The starting design is a nanobody that sits against a DUF3088 domain-containing protein from Bacteroidota, touching it with all three CDRs. Every structure and binding effect described here is computed, and none is measured in the laboratory.

Target: MIQLFLLNPDFIDPKADKNGTVYYCPDCAIIEGILSYYPELRKELDIVYVDFETPRTGIVALIGEENQGSPVVIISKEETHNVDVSYFTAYGDVLFINSTTLIAKFLSEKYNVGLMHP

Starting nanobody: QVQLVESGGGSVQAGGSLRLSCAASGSTDILSIVGWFRQAPGKEREGVAALFILTDFKYYADSVKGRFTVSLDNAKNTVYLQMNSLKPEDTALYYCAAAENFPPDYLAPSLYKYWGQGTQVTVSA

Predicted starting complex, target first:
Amino acid sequence: MIQLFLLNPDFIDPKADKNGTVYYCPDCAIIEGILSYYPELRKELDIVYVDFETPRTGIVALIGEENQGSPVVIISKEETHNVDVSYFTAYGDVLFINSTTLIAKFLSEKYNVGLMHP
Amino acid sequence: QVQLVESGGGSVQAGGSLRLSCAASGSTDILSIVGWFRQAPGKEREGVAALFILTDFKYYADSVKGRFTVSLDNAKNTVYLQMNSLKPEDTALYYCAAAENFPPDYLAPSLYKYWGQGTQVTVSA
């Protein structure tokens, strides 16, 4: 199963302000927009929502502490047939994409949905 | 393939100012955040400032707040670090770095994928 990790929206970030302002992740919002346009993708993906705070344990367990950014797509090496993996990063038994633009490209090519306009 | 090239380093007396530039080239459209880092002799690399490209949100280490300003010129694909009221403890090799998504810690070097070669800043008493 191909995993897509996204941040839960409505998080507080004391680094941004101390007033309790509620935020969402702009990069994750791009991917959520694709899922909104093509809702059938939700049936193809194991979508995992994580909290803003570190450690993002689900991500860390799979691709380590150095790759905790979001969004991220993670696939097992068993899931790579019929997938162009040239732009994936290897980590142990998995491959991952931690670029929002490349995740959008992957979803378009793998699932034959619209391509992000350049 | 993203390349980052720093410039603008040099020597200055305490209380002086310098402006560093970080020119980005290649596939820069995949970048989400740019950070400035520094490494003094015998110390670990530390985060100084970060800028989110889409929103122009800026974050600073406590040690530089009010003295340093990070900024972006999208037309030139260049990020600047304006360093004012420089102190001898600001002496370091300064790096710019970039990442492709939204990191949980804006000043953690391990969360940045692309790195420049560094530019030396020396502040004399």

Numbering runs sequentially along each chain, not by an antibody scheme. In CDR3, Phe102 settles among the target's Leu7, Phe11, Cys25, Pro26 and Phe52, while neighbouring Asn101 hydrogen-bonds to the target backbone. CDR1 meets the target's Asp27 and Thr101, and CDR2 rests on its Lys15 and Ala16. Each candidate is built on the working design, the best so far.

The first candidate has histidine in place of Pro104 in CDR3, and its predicted binding trails that of the starting design. The proline lies against the target's Thr54, Arg56 and Gln68, whereas the histidine cannot be placed reliably. Perhaps the loop needs the compact, rigid ring, and Pro104 stays.

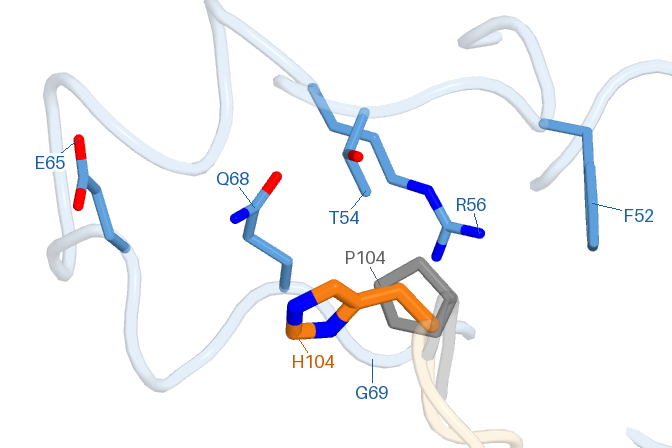
Histidine (orange) in place of Pro104 (gray), with target residues including Thr54, Arg56 and Gln68 in blue. The close-ups each come from a single predicted structure, whose polar contacts are dashed; the description keeps to bonds found in a majority of the models.

According to the model, tyrosine in place of the binder's Phe52, in CDR2, likely enhances binding. The phenylalanine has no steady partner, but tyrosine leans on the target's Pro26 and hydrogen-bonds to both the side chain and backbone of its Asp27. The added hydroxyl seems to give the ring a polar anchor. The binder's Leu54 also reaches Pro26, and Tyr52 joins the working design.

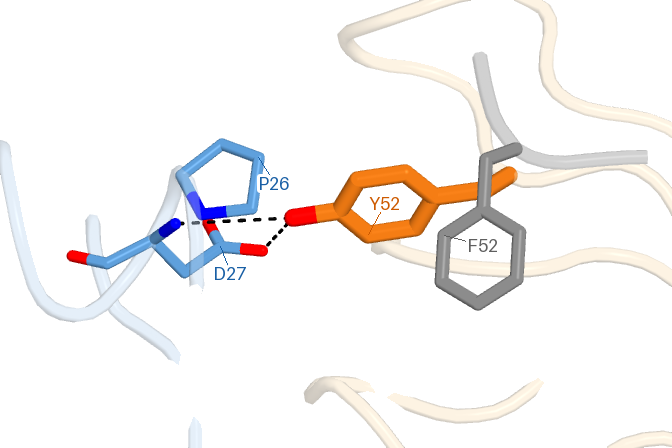
Tyrosine in place of the binder's Phe52, beside the target's Pro26 and Asp27.

With tyrosine in place of Asp29 in CDR1, the nanobody shows reduced predicted binding. A hydrogen bond from this residue's backbone to the target's Thr101 gives way to simple packing, and the binder's Leu54 and Thr55 leave the target's Pro26. The ring apparently fails to repay those losses, so Asp29 remains.

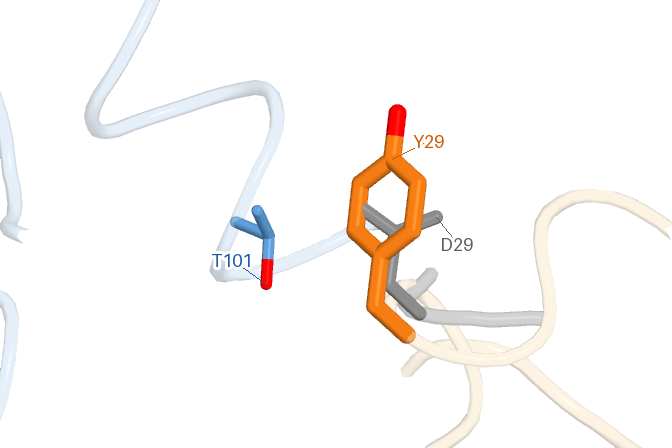
Tyrosine in place of Asp29, beside the target's Thr101.

For leucine in place of Phe57 in CDR2, computed binding falls behind that of the working design. Phenylalanine rests on the target's Ala16, which the smaller leucine presumably cannot reach steadily. The binder's nearby Tyr59 also loses the target's Lys15, and the mutation is dropped.

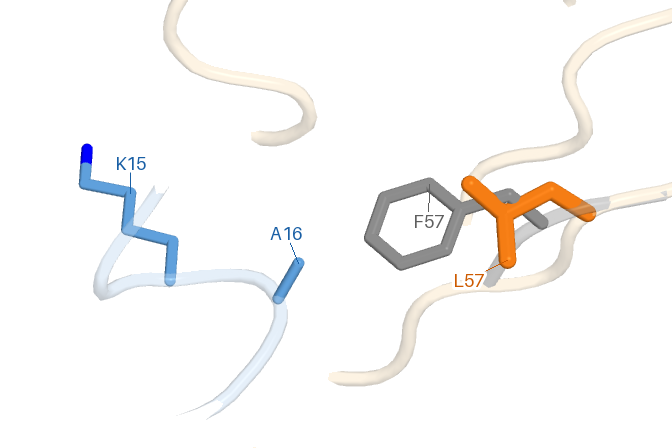
Leucine in place of Phe57, with the target's Lys15 and Ala16.

The model suggests that phenylalanine in place of Pro103 in CDR3 strengthens binding. The proline only grazes the target's Gly69, and the new ring only brushes its Arg56, so direct contact explains little. The benefit may come from the loop resettling: the binder's Phe102 gains a backbone hydrogen bond to Arg56, and Pro104 moves from the target's Arg56 and Gln68 onto its Phe52. Phe103 is carried forward.

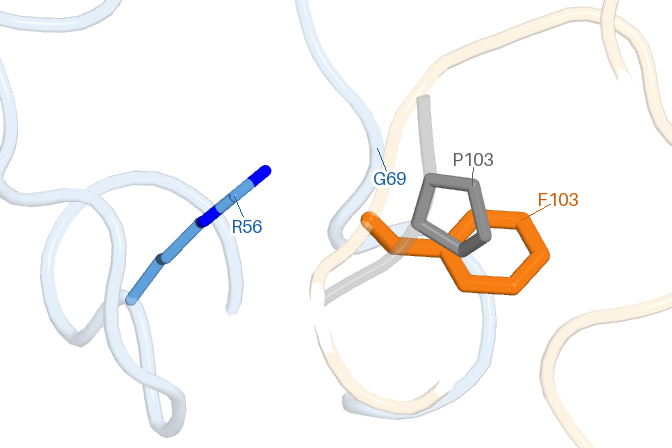
Phenylalanine in place of Pro103, with the target's Arg56 and Gly69.

The candidate with alanine in place of Ser110 in CDR3 shows essentially unchanged predicted binding. Either residue just skims the target's Glu66, suggesting that the serine hydroxyl contributes little. The working design keeps serine.

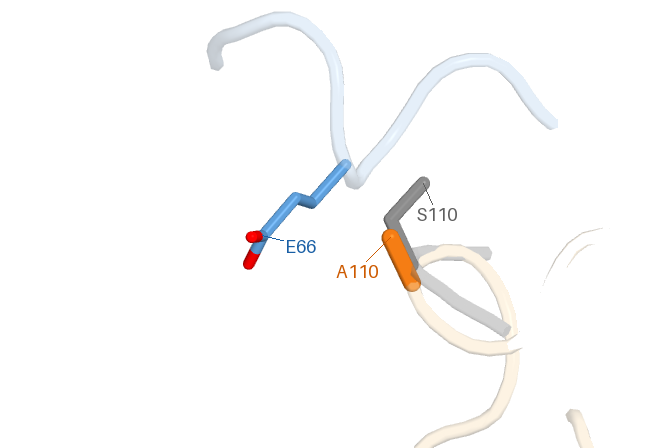
Alanine in place of Ser110, near the target's Glu66.

With aspartate in place of Ser110, modelled binding resembles that of the working design. An acid could repel the target's Glu66, but the contact remains marginal, probably too slight for charge to matter. Serine again stays.

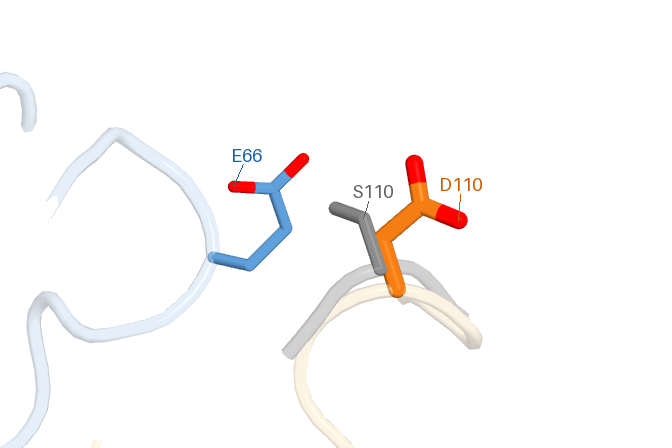
Aspartate in place of Ser110, near the target's Glu66.

By the model's account, leucine in place of Glu100 in CDR3 likely improves binding. Glutamate lies against the target's Asn98 and Ser99 without forming a salt bridge, and leucine keeps just the Asn98 contact. Meanwhile the binder's Ile30 trades packing against Ser99 for a backbone hydrogen bond to it. Removing an unpaired charge from the interface may be what helps, and Leu100 is adopted.

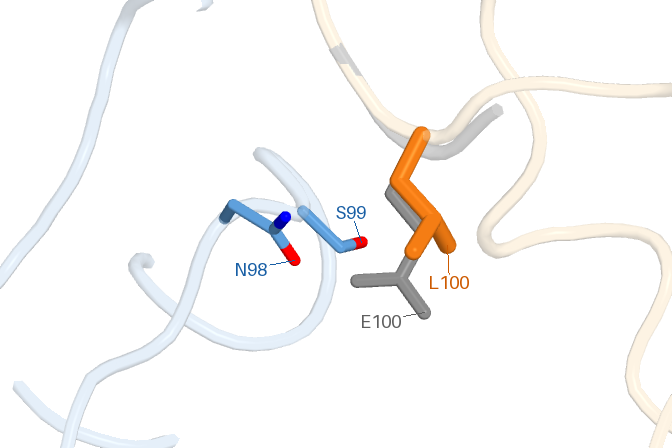
Leucine in place of Glu100, with the target's Asn98 and Ser99.

The candidate carrying aspartate in place of Leu54 in CDR2 shows sharply reduced predicted binding. Leucine covers the target's Pro26 and Asp27, whereas aspartate sets a negative charge beside that same Asp27. The binder's Tyr52 also loses its packing there and its bond to the target backbone. Repulsion and lost nonpolar cover are the likely causes, and Leu54 is retained.

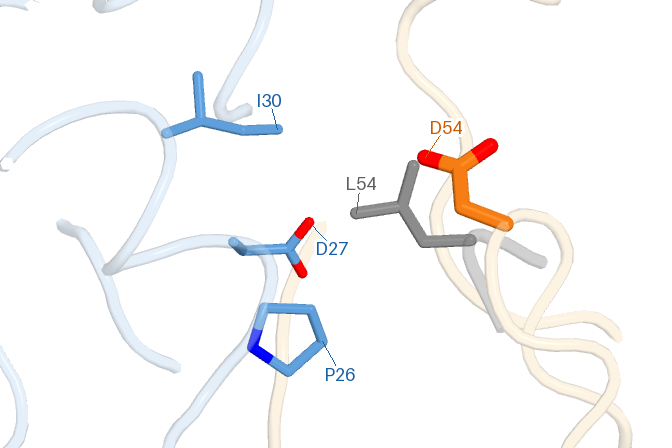
Aspartate in place of Leu54, with the target's Pro26, Asp27 and Ile30.

With tyrosine in place of Phe57, predicted binding falls short of the working design's. The ring still sits on the target's Ala16, but the binder's Tyr106 loses its hold on the target's Asp13 and Lys15, while the binder's Asp105 pairs with that lysine. Like leucine, tyrosine seems to unsettle the aromatic packing around Lys15. Phe57 stays.

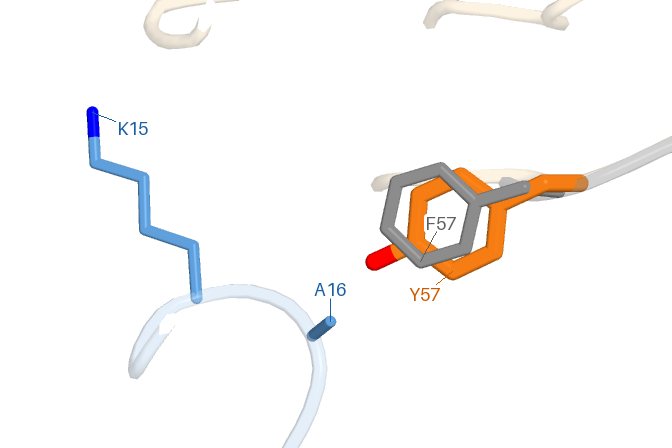
Tyrosine in place of Phe57, with the target's Lys15 and Ala16.

The model indicates that tyrosine in place of Asn101 in CDR3 greatly diminishes binding. The small asparagine hydrogen-bonds to the target backbone at Gly69, Pro71 and Asn98. Tyrosine gives up that network, bonding instead to the backbone of the target's Glu66 and lying against its Asn67, Gly69 and Asn98. A bulky ring apparently cannot stand in for a closely fitted amide, so Asn101 remains.

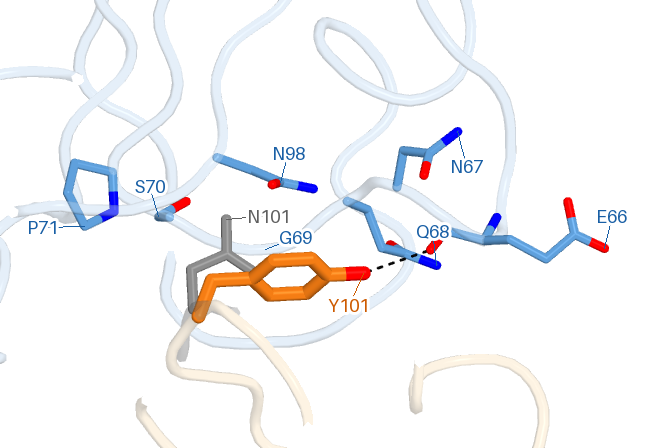
Tyrosine in place of Asn101, with the target's Glu66 through Pro71 and Asn98.

The variant with aspartate in place of Tyr59 in CDR2 shows weaker computed binding. Packing against the target's Lys15 becomes a salt bridge, and the binder's Tyr106 comes away from the target's Asp13 and Lys15. An exposed ion pair may be worth less than aromatic rings along the lysine's hydrocarbon stem. Tyr59 is kept.

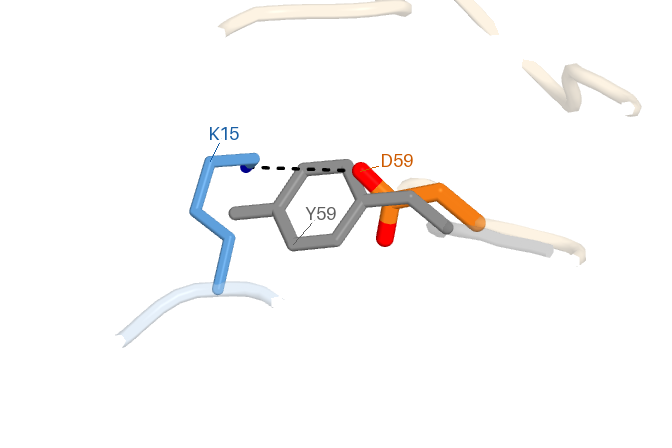
Aspartate in place of Tyr59, beside the target's Lys15.

The next candidate combines isoleucine in place of Leu31 in CDR1 with leucine in place of Ala99 and glutamate in place of Leu111 in CDR3. Its predicted binding surpasses that of the working design. Positions 31 and 99 make no lasting target contact before or after. Glu111 preserves leucine's packing against the target's Glu66 and adds hydrogen bonds to the backbone of its Asn67 and Gln68, though some contacts with the target's Arg56, Asn98 and Ser99 lapse elsewhere. The new bonds are a plausible explanation, but no mutation is tested alone, so none can take the credit. All three go forward.

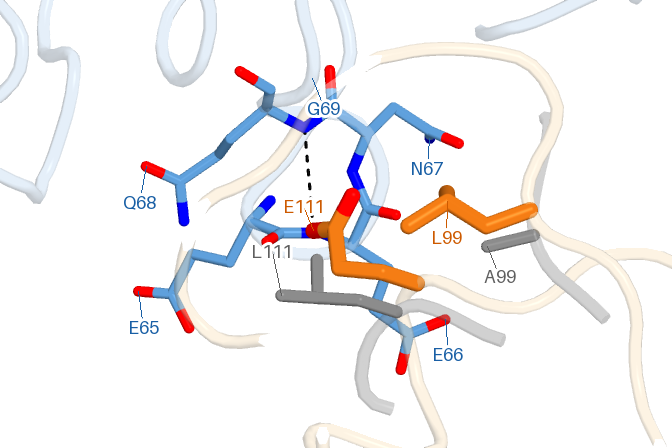
Glutamate in place of Leu111 and leucine in place of Ala99, with the target's Glu65 through Gly69.

Going by the model, proline in place of Ser110 likely has little effect on binding. Serine now rests against the target's Glu66, and proline does the same, consistent with a tolerant position. The working design is unchanged.

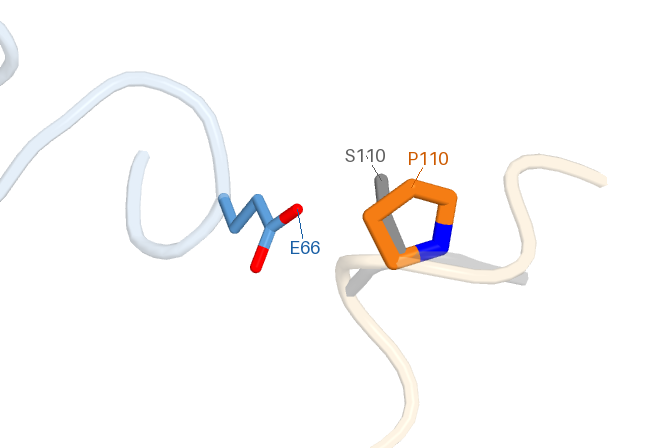
Proline in place of Ser110, beside the target's Glu66.

The candidate with arginine in place of Asp29 shows about the same predicted binding as the working design. Unlike tyrosine, arginine preserves the backbone hydrogen bond to the target's Thr101, which may be what counts here. It also bonds to the backbone of the target's His117 and touches its Pro118, with no evident benefit, so Asp29 stays.

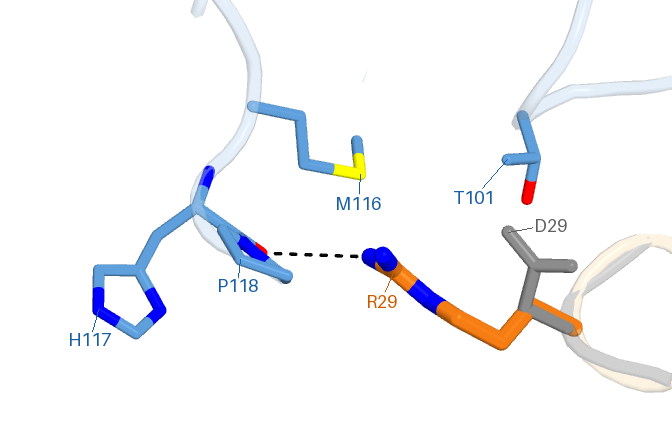
Arginine in place of Asp29, with the target's Thr101, Met116, His117 and Pro118.

The best design overall carries Ile31, Tyr52, Leu99, Leu100, Phe103 and Glu111. It is predicted to bind far better than the starting nanobody, and its interface is modelled with confidence.

Final nanobody: QVQLVESGGGSVQAGGSLRLSCAASGSTDIISIVGWFRQAPGKEREGVAALYILTDFKYYADSVKGRFTVSLDNAKNTVYLQMNSLKPEDTALYYCAALLNFFPDYLAPSEYKYWGQGTQVTVSA

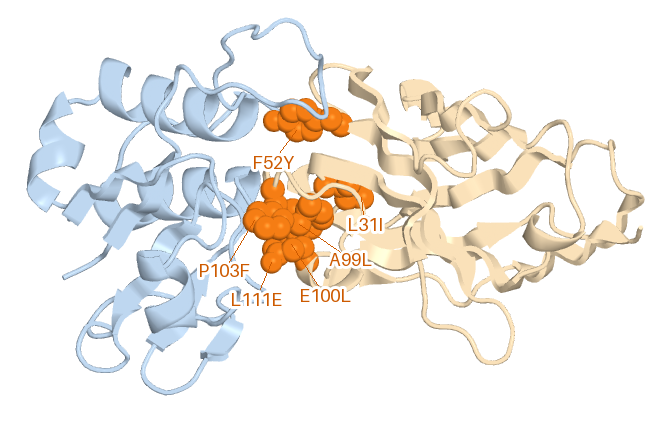
The final complex, with the target pale blue, the binder pale orange and the side chains that differ from the start as orange spheres.

Against this target, the predictions favor an interface centred on CDR3, with a small amide at 101 to bond to the target backbone and phenylalanine at 102 to fill the hydrophobic patch. Next to them they favor proline at 104 and an aromatic ring at 103, which ends up against the target's Thr54, Arg56, Gln68 and Gly69. Nonpolar leucine is preferred to glutamate at 100. Glutamate at 111 can accept backbone hydrogen bonds, though its benefit is seen only alongside Ile31 and Leu99.

In CDR2, the predictions favor a hydroxyl-bearing ring at 52 and a nonpolar side chain at 54 over the target's Pro26 and Asp27. They also favor keeping the binder's Phe57, Tyr59 and Tyr106 around the target's Asp13, Lys15 and Ala16. Binder position 110 accepts every residue tried, and position 29 seems chiefly to need its backbone bond. The changes to avoid most are an acid at 54 and a bulky ring at 101, followed by tyrosine at 29, histidine at 104 and mutations that loosen the aromatic packing around the target's Lys15, even in exchange for a salt bridge.